# Side-chain swaps in a nanobody against a cupin

The site on this cupin posed a mixed chemical problem. Its strands and loops placed aromatic and aliphatic side chains beside charged groups and exposed backbone. A binder covering such a surface has to bury nonpolar area while compensating the polar groups that lose their water.

Target sequence: MRRASLDFEGFFDVRQTTDDAQAAQMTLSPGQSTGGPDNLHADSDQWLYVTSGSGRATVDGEDVRFAAGDLLVIEAGETHEIENDGDEPLETLNLYVPPIY

Starting nanobody (VHH, 121 residues): QVQLVESGGALVQPGGSLRLSCAASGFTFRIISVRWYRQAPGKEREWVAGIIWSEDYTSYEDSVEGRFTISRDDARNTVYLQMNSLKPEDTAVYYCAALGITASDVLKGYWGQGTQVTVSS

Co-folded model of the target and the binder:
């Protein structure tokens, strides 16, 4: 058993890696975005849980709004961009199945 | 700008050992992971070993597990690949690749130019 705490310091960091999955924290400042219209993970699903804040995701060109407590699954091959269009930090836990980083 | 420089490749006899180094310089980014790859003549590049910086997690391709050890020196921003019990099939150009976060919060990968390892009698 291995334990790690999510402190959400910095833009992105990997917190736990196993053979089958990888957990990372991501923090977007107000106005910050990541990804883009061509951004995708070819062989991994991304499970994104919003721990704090709110934002907008564009997945394969379709816009979805989300807030704390929401869980998204971005399937392998789907393009995505995540944007913090609010005034507070957007903090997320991300699971990649299988690991990417 | 970030630069990766591999060193330590040499000609060695079967059963011998080498230590490769991957030195990173020009830091305006934070390292997430470093991986070693190798490419033998006429073959595709293959992953050999990796280290996740924040959790100090290491992993290895099956054929090198138990013989190779990846490690790091934070003070020198250097990753090592200790290669023991070398075999002719380990002959290849060895590359390091780093994934990091730039000062503008972009995940970016970098490759070194490679170092030649030759295992033959």
């Amino acid at each position: 058993m291995r334990r790690a705490s999510l402190d959400f310091e910095g833009f992105f960091d990997v917190r736990q890696t196993t053979d089958d999955a990888q957990a990372a924290q991501m923090t977007l400042s107000p106005g910050q975005s990541t990804g883009g219209p061509d951004n995708l993970h070819a062989d991994s699903d991304q499970w994104l849980y919003v721990t704090s804040g709110s934002g907008r995701a564009t997945v394969d060109g379709e816009d979805v709004r989300f807030a704390a407590g929401d869980l998204l699954v971005i399937e392998a091959g789907e393009t995505h961009e995540i944007e913090n269009d609010g005034d507070e930090p957007l903090e997320t836990l991300n699971l990649y199945v299988p690991p990417i980083y | 700008q970030v630069q990766l420089v591999e060193s330590g490749g040499a000609l060695v006899q079967p059963g011998g050992s080498l230590r490769l180094s991957c030195a990173a310089s020009g830091f305006t980014f934070r390292i997430i992971s470093v991986r070693w790859y190798r490419q033998a003549p006429g073959k595709e590049r293959e992953w050999v070993a990796g280290i996740i910086w924040s959790e100090d997690y290491t992993s290895y391709e099956d054929s090198v597990e138990g013989r190779f050890t990846i490690s790091r020196d934070d003070a020198r921003n250097t990753v090592y690949l200790q290669m023991n019990s070398l075999k002719p099939e380990d002959t290849a150009v060895y590359y390091c690749a780093a994934l990091g976060i730039t000062a503008s919060d972009v995940l970016k990968g970098y490759w070194g130019q490679g170092t030649q390892v030759t295992v033959s009698s």

None of these binders was made or assayed, and all structures and binding effects were predictions. Numbering ran sequentially along each chain, without an antibody scheme, and residues belong to the binder unless marked as the target's. Each mutant was built from and compared with the best design so far, called the parent sequence.

## Mutant 1

The swaps p.Arg30Ile + p.Ser54Tyr + p.Leu107Trp sharply decreased predicted affinity. Arg30 in CDR1 had formed a salt bridge with target Asp13, Ser54 in CDR2 had hydrogen-bonded to the same aspartate, and Leu107 in CDR3 had rested against target Phe12 and Tyr101. The mutant could not be placed reliably. Both the lost charge and the added bulk may have contributed.

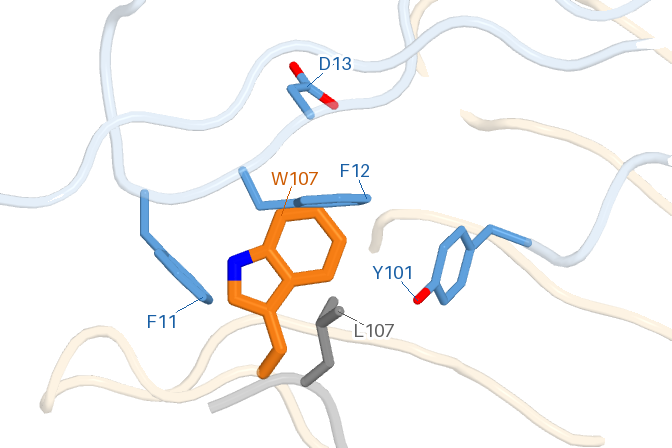
The p.Leu107Trp swap laid onto the parent's pose, with the old side chain gray, the new one orange, and target Phe11, Phe12, Asp13 and Tyr101 blue. Only one of the repeated predictions is pictured each time, with dashes for its possible hydrogen bonds; only those that persist from model to model count as bonds in the text.

## Mutant 2

With p.Glu55Asn + p.Tyr57His in CDR2, the nanobody was predicted to bind worse. Glu55 had paired with target Arg2 and hydrogen-bonded to target Thr17, while Tyr57 had hydrogen-bonded to target Asp19. The new contacts were uncertain, but asparagine cannot form a salt bridge and histidine has less reach than tyrosine.

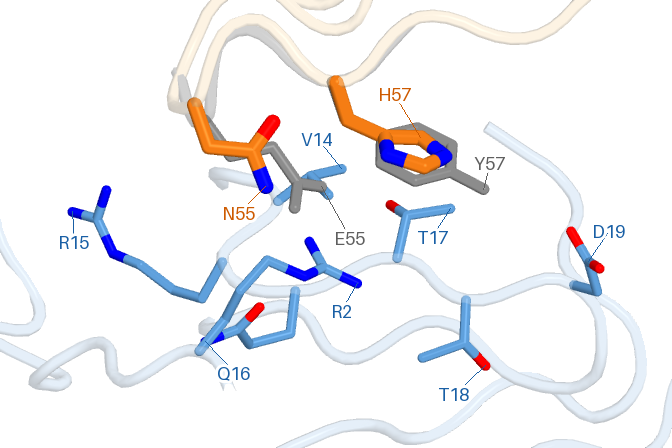
The swaps p.Glu55Asn + p.Tyr57His overlaid on the parent's pose near target Arg2, Thr17 and Asp19.

## Mutant 3

The CDR3 mutant p.Ile101Phe + p.Asp105Trp was expected to be a weaker binder. Ile101 had lain against target Phe11 and Phe12, and Asp105 had touched target Phe11 and hydrogen-bonded to target Gln32. No dependable pose emerged. Two added aromatic side chains may have been too bulky, even for an aromatic patch.

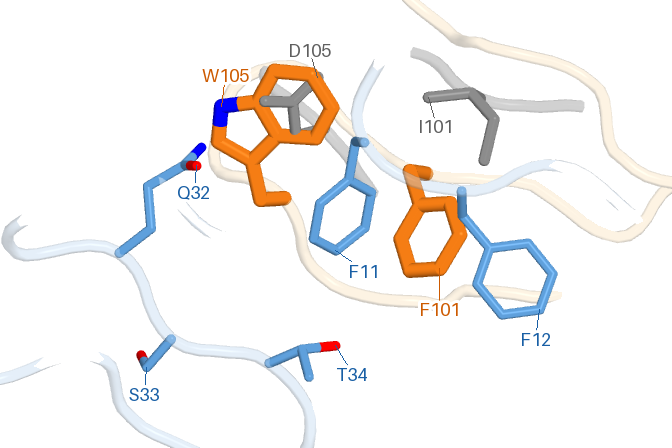
The swaps p.Ile101Phe + p.Asp105Trp beside target Phe11, Phe12 and Gln32.

## Mutant 4

For p.Arg30Ser + p.Ile101Leu, predicted affinity decreased greatly, and the binding geometry was unresolved. Serine, short and neutral, was unlikely to replace the bonds from Arg30 to target Asp13 and the backbone of target Phe12. Leucine kept position 101 nonpolar but moved its branch point, possibly altering the fit against the target phenylalanines.

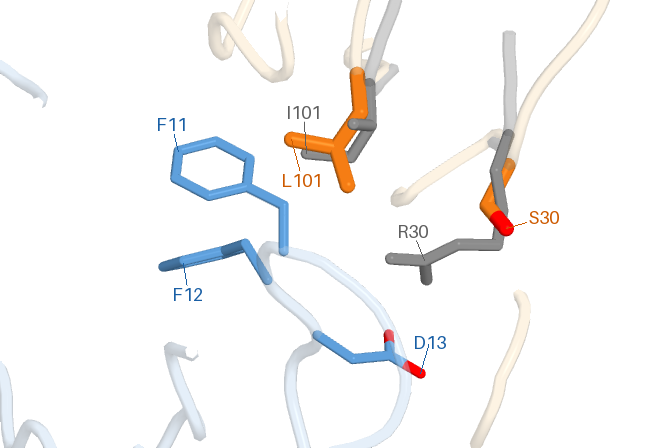
The swaps p.Arg30Ser + p.Ile101Leu superimposed on the parent's pose, with target Phe11, Phe12 and Asp13.

## Mutant 5

The CDR1 pair p.Arg30Trp + p.Arg35Ile was predicted to bind much worse. It removed the salt-bridge partner of target Asp13, along with the side chain that had hydrogen-bonded to the backbone of target Ile100. No trustworthy complex was obtained. Every mutant lacking Arg30 had fared badly, although each carried other swaps too.

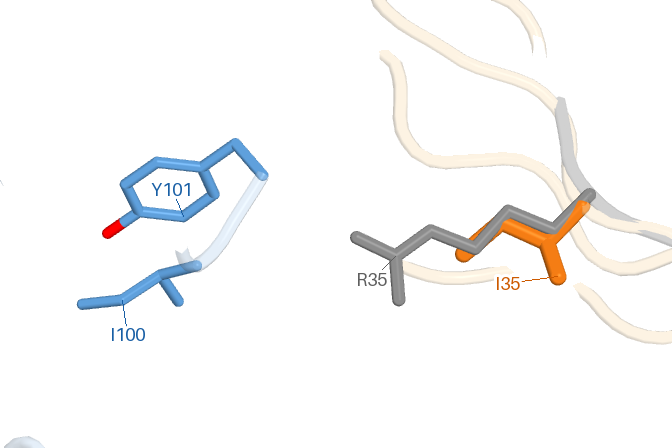
The p.Arg35Ile swap placed on the parent's pose near target Ile100 and Tyr101.

## Mutant 6

Carrying p.Ile52Val + p.Ile101Val, the nanobody was expected to be a stronger binder, and it became the parent sequence. Each swap removed one carbon while preserving beta branching. Val52 in CDR2 kept the contact with target Val14, whereas Val101 only grazed target Phe11 and Phe12, where isoleucine had packed. These contacts did not explain the gain.

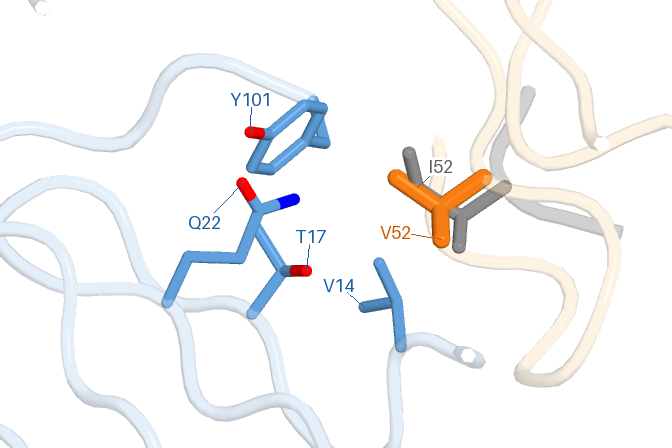
The p.Ile52Val swap with target Val14, Thr17, Gln22 and Tyr101.

## Mutant 7

Combining p.Ile32Phe + p.Val52Ile + p.Glu55Asn decreased predicted affinity steeply. In the parent sequence, Ile32 in CDR1 had touched target Asp13, Val52 had met target Val14, and Glu55 had paired with target Arg2. Without a credible pose, the effect of added bulk at 32 and 52 could not be separated from that of the lost charge.

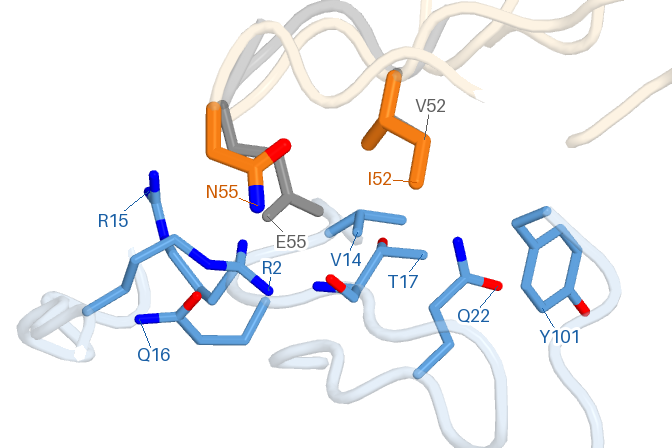
The swaps p.Val52Ile + p.Glu55Asn laid onto the parent's pose near target Arg2, Val14 and Thr17.

## Mutant 8

The mutant p.Ile32Tyr + p.Leu99Val + p.Leu107Val was expected to be a far weaker binder. Both CDR3 leucines had contacted target Tyr101, and Leu107 had also reached target Phe12. Its placement was uncertain, but the valines may have fallen short of those rings, and tyrosine may have crowded target Asp13.

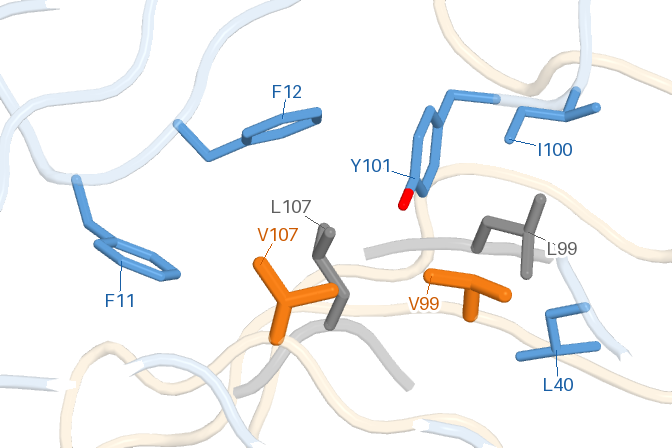
The swaps p.Leu99Val + p.Leu107Val with target Phe11, Phe12, Ile100 and Tyr101.

## Mutant 9

After p.Tyr57Gln + p.Val101Leu, the design was predicted to bind far worse. Tyr57 had spread across target Arg2, Thr17 and Thr18 while hydrogen-bonding to target Asp19. Glutamine can hydrogen-bond but lacks that broad ring. Whether leucine added to valine's faint contact with the target phenylalanines was unknown, because the pose was unreliable.

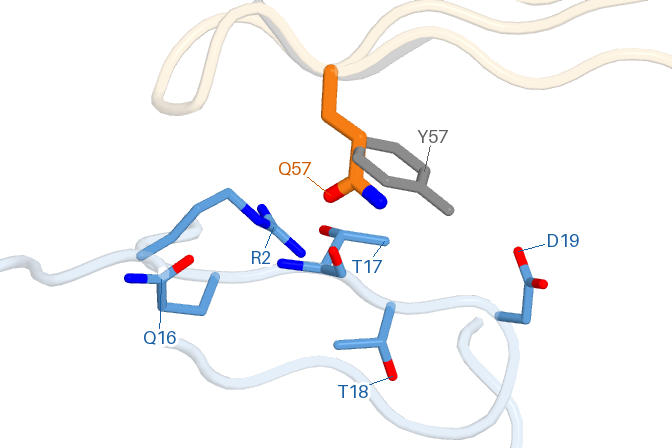
The p.Tyr57Gln swap overlaid on the parent's pose beside target Arg2, Thr17, Thr18 and Asp19.

## Mutant 10

The swaps p.Val52Thr + p.Glu55Arg + p.Asp105Tyr brought a large decrease in predicted affinity and left the complex poorly defined. In the parent's geometry, threonine would have put a hydroxyl near nonpolar target Val14, and arginine a like charge near target Arg2. Tyrosine would have added bulk by target Phe11 and Gln32. Any of these could have hurt.

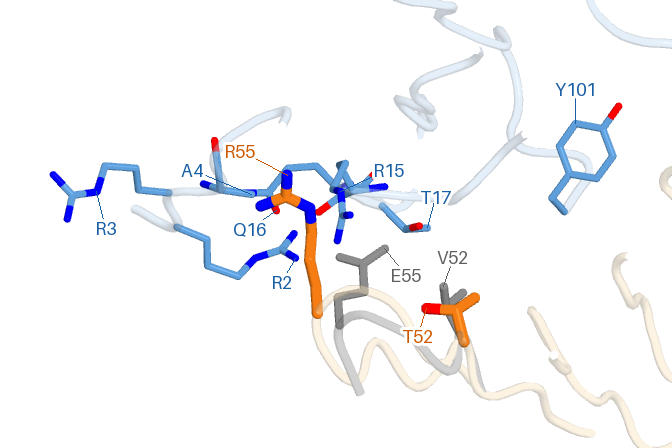
The swaps p.Val52Thr + p.Glu55Arg superimposed on the parent's pose, with target Arg2, Gln16, Thr17 and Tyr101.

## Mutant 11

The CDR3 mutant p.Leu99Tyr + p.Val101Met + p.Asp105Ile was predicted to bind better, and all three swaps were carried forward. Tyr99 retained the contact with target Tyr101, and Met101 settled against target Phe11, which valine had only brushed. Ile105 gave up the hydrogen bond to target Gln32 but packed against both that residue and target Phe11. Better coverage of the aromatic patch was a plausible cause, though no swap was isolated.

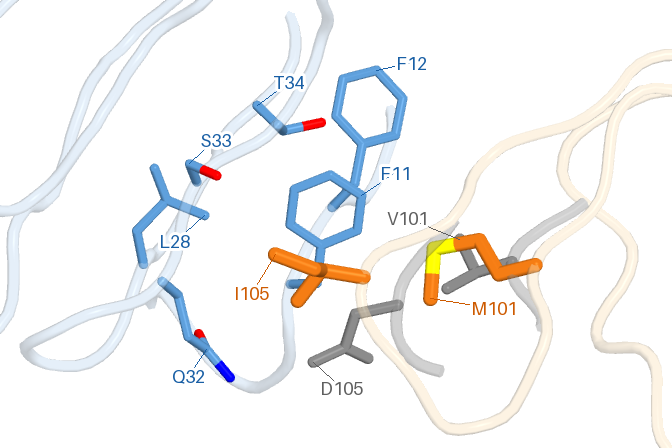
The swaps p.Val101Met + p.Asp105Ile near target Phe11, Phe12 and Gln32.

## Mutant 12

With p.Tyr99Leu + p.Met101Leu, a much weaker binder was expected. Tyr99 had contacted target Tyr101 and Met101 had contacted target Phe11, but the leucines could not be located with confidence. Leu101 had now appeared in three strongly disfavored mutants, which suggested, without proving it, that shape mattered there as well as hydrophobicity.

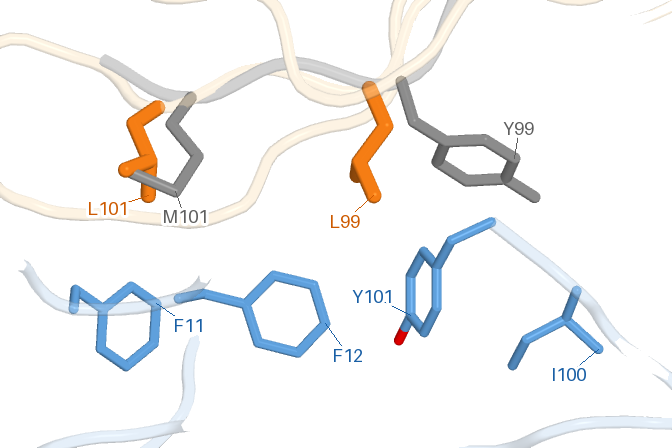
The swaps p.Tyr99Leu + p.Met101Leu beside target Phe11, Phe12, Ile100 and Tyr101.

## Mutant 13

On introducing p.Ser54Arg + p.Tyr99Glu, predicted affinity decreased markedly. Ser54 had hydrogen-bonded to target Asp13 and the backbone of target Val14, an arrangement that a long arginine might not fit despite its complementary charge. Glutamate replaced the ring next to target Tyr101 with a charge that is costly to bury. No reliable pose was available to check either explanation.

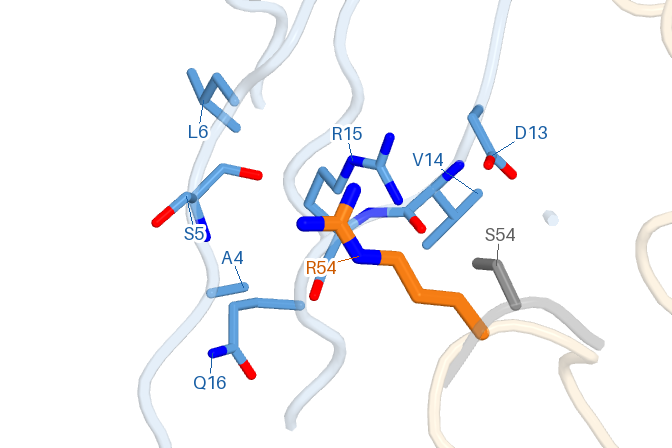
The p.Ser54Arg swap laid onto the parent's pose near target Asp13, Val14 and Arg15.

## Mutant 14

The pair p.Glu55Asp + p.Tyr57Leu was predicted to bind worse. Aspartate kept the charge but, one carbon shorter, made no lasting contact where glutamate had engaged target Arg2, Gln16 and Thr17. Leu57 merely skimmed target Thr17 and lacked tyrosine's hydrogen bond to target Asp19. Both side chains appeared to fall short of the surface.

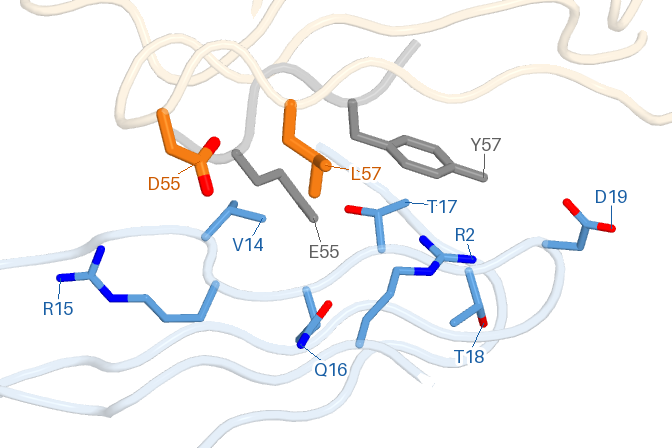
The swaps p.Glu55Asp + p.Tyr57Leu with target Arg2, Gln16, Thr17 and Asp19.

## Mutant 15

With p.Glu55Leu + p.Gly109Gln, predicted affinity increased, giving a new parent sequence. Leu55 gave up the salt bridge to target Arg2 and the hydrogen bonds to target Thr17, and instead lay along the target strand from Val14 to Thr17. Arg35 also lost a hydrogen bond to the backbone of target Tyr101.

Packing without the cost of desolvating a carboxylate may have outweighed these losses. Position 109 in CDR3 had no persistent target contact before or after, but an indirect contribution remained possible.

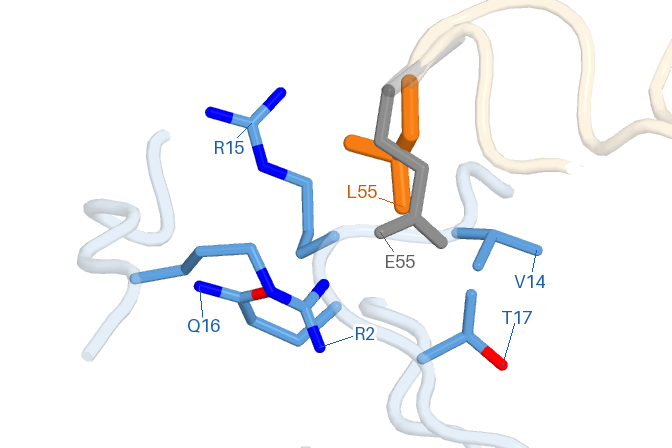
The p.Glu55Leu swap beside target Arg2, Val14, Arg15, Gln16 and Thr17.

## Mutant 16

The CDR3 mutant p.Gly100Ala + p.Met101Ile was expected to be a stronger binder and replaced the parent sequence. The restored Ile101 contacted both target Phe11 and Phe12, whereas methionine had met only the former. Ala100, like glycine, stayed largely off the target, though it may have stiffened the loop. Either swap could have supplied the gain.

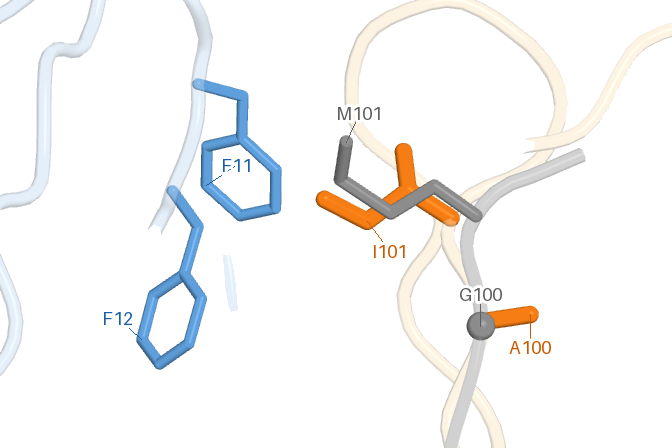
The swaps p.Gly100Ala + p.Met101Ile with target Phe11 and Phe12.

## Mutant 17

Bearing p.Ile32Val + p.Ile101Pro, the nanobody was predicted to bind much worse. Ile32 by then rested on target Phe12 and Tyr101, and valine kept both contacts. Pro101 retained target Phe11 but lost target Phe12.

Elsewhere, the Ile105 backbone gained a hydrogen bond to target Thr34, but Arg30 lost its bond to the target Phe12 backbone, Leu55 left target Val14, and Tyr57 left target Arg2. Changes in all three loops suggested a shifted interface, perhaps because proline constrained CDR3.

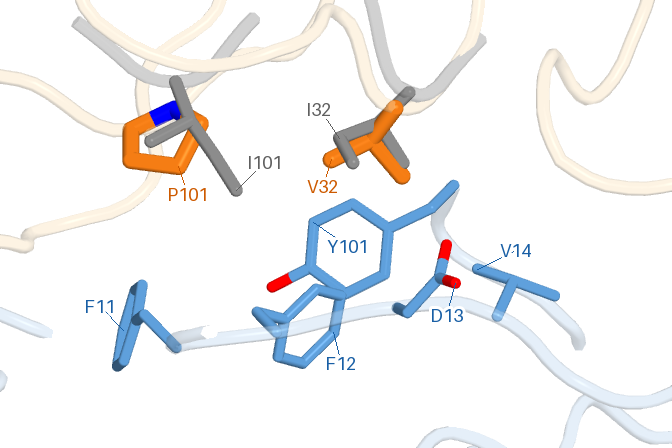
The swaps p.Ile32Val + p.Ile101Pro near target Phe11, Phe12 and Tyr101.

## Mutant 18

The reversions p.Val52Ile + p.Tyr99Leu greatly decreased predicted affinity. The two positions still touched target Val14 and Tyr101, respectively, and Leu107 gained contact with target Phe11. However, Ser33 parted from target Tyr101, and Tyr57 lost both its packing against target Thr18 and its hydrogen bond to the target Asp19 backbone. Side-chain shape at 52 or 99 may therefore have affected how other residues were seated.

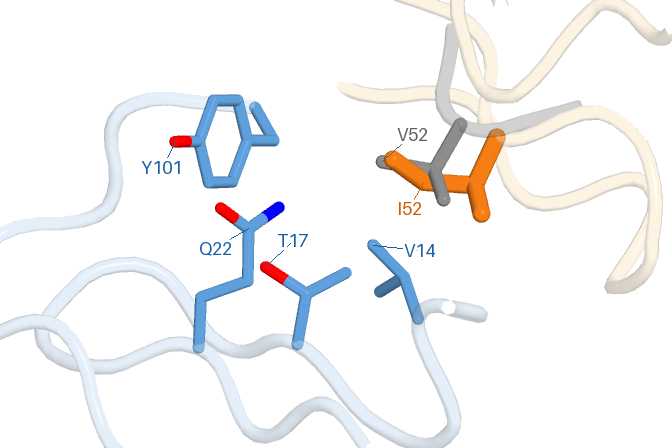
The p.Val52Ile swap with target Val14, Thr17, Gln22 and Tyr101.

## Mutant 19

The CDR2 mutant p.Val52Tyr + p.Leu55Ser was expected to be a far weaker binder, and its orientation was uncertain. Tyrosine may have been too large for valine's place against target Val14, while serine offered little of the nonpolar surface that leucine had laid along target Val14, Arg15 and Gln16.

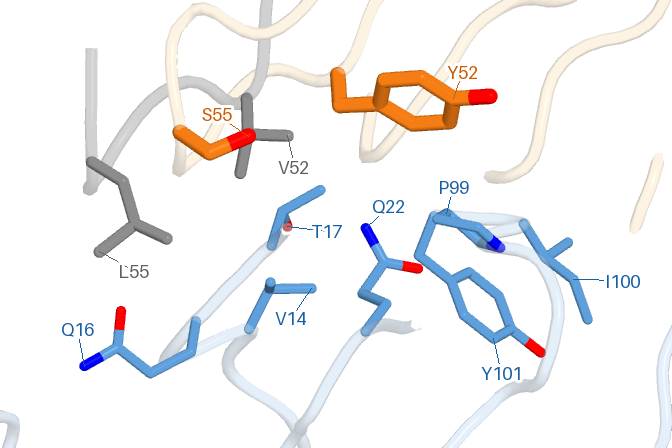
The swaps p.Val52Tyr + p.Leu55Ser beside target Val14, Gln16, Thr17 and Tyr101.

## The resulting design

Mutant 16 was the best design overall: QVQLVESGGALVQPGGSLRLSCAASGFTFRIISVRWYRQAPGKEREWVAGIVWSLDYTSYEDSVEGRFTISRDDARNTVYLQMNSLKPEDTAVYYCAAYAITASIVLKQYWGQGTQVTVSS

It differed from the start by p.Ile52Val + p.Glu55Leu + p.Leu99Tyr + p.Gly100Ala + p.Asp105Ile + p.Gly109Gln, position 101 having returned to isoleucine. It was predicted to bind far better than the starting nanobody, and its interface was modelled with confidence.

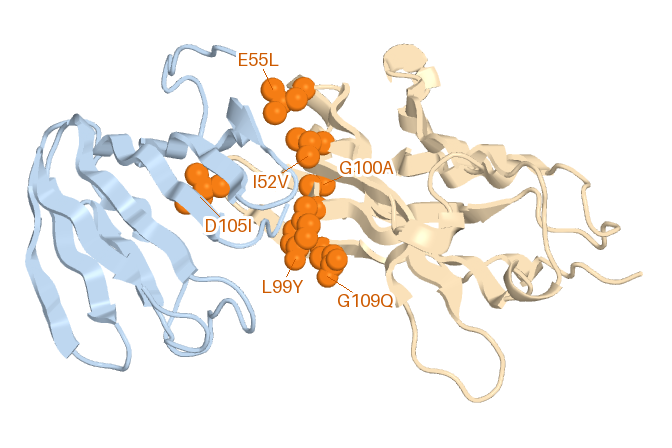
The whole final complex, with the target pale blue, the binder pale orange, and side chains that differ from the start as orange spheres.

## What the predictions favored

Every mutant combined swaps, so preferences at single positions were inferences. The predictions favored keeping a set of polar anchors: Arg30 and a small Ser54 for target Asp13 and the adjoining backbone, Arg35 for the backbone of target Ile100, and Tyr57 to cover target Arg2, Thr17 and Thr18 while hydrogen-bonding to target Asp19.

Around these, they favored closely fitted, mostly nonpolar side chains. A compact Val52 suited target Val14, and Leu55 suited the same strand, even at the price of a salt bridge. The aromatic patch of target Phe11, Phe12 and Tyr101 was best covered by isoleucines at 32, 101 and 105, leucine at 107 and tyrosine at 99. Ala100 and Gln109 accompanied gains without steady contacts of their own.

The predictions disfavored mutants that replaced the anchors, put aromatic rings at 32, 52, 54, 101, 105 or 107, or shortened 32, 99 or 107 to valine. The same held for leucine or proline at 101, threonine at 52, glutamate at 99, and arginine or a short polar side chain at 55. Added hydrophobicity appeared to help only where the side chain's size and shape matched the target surface.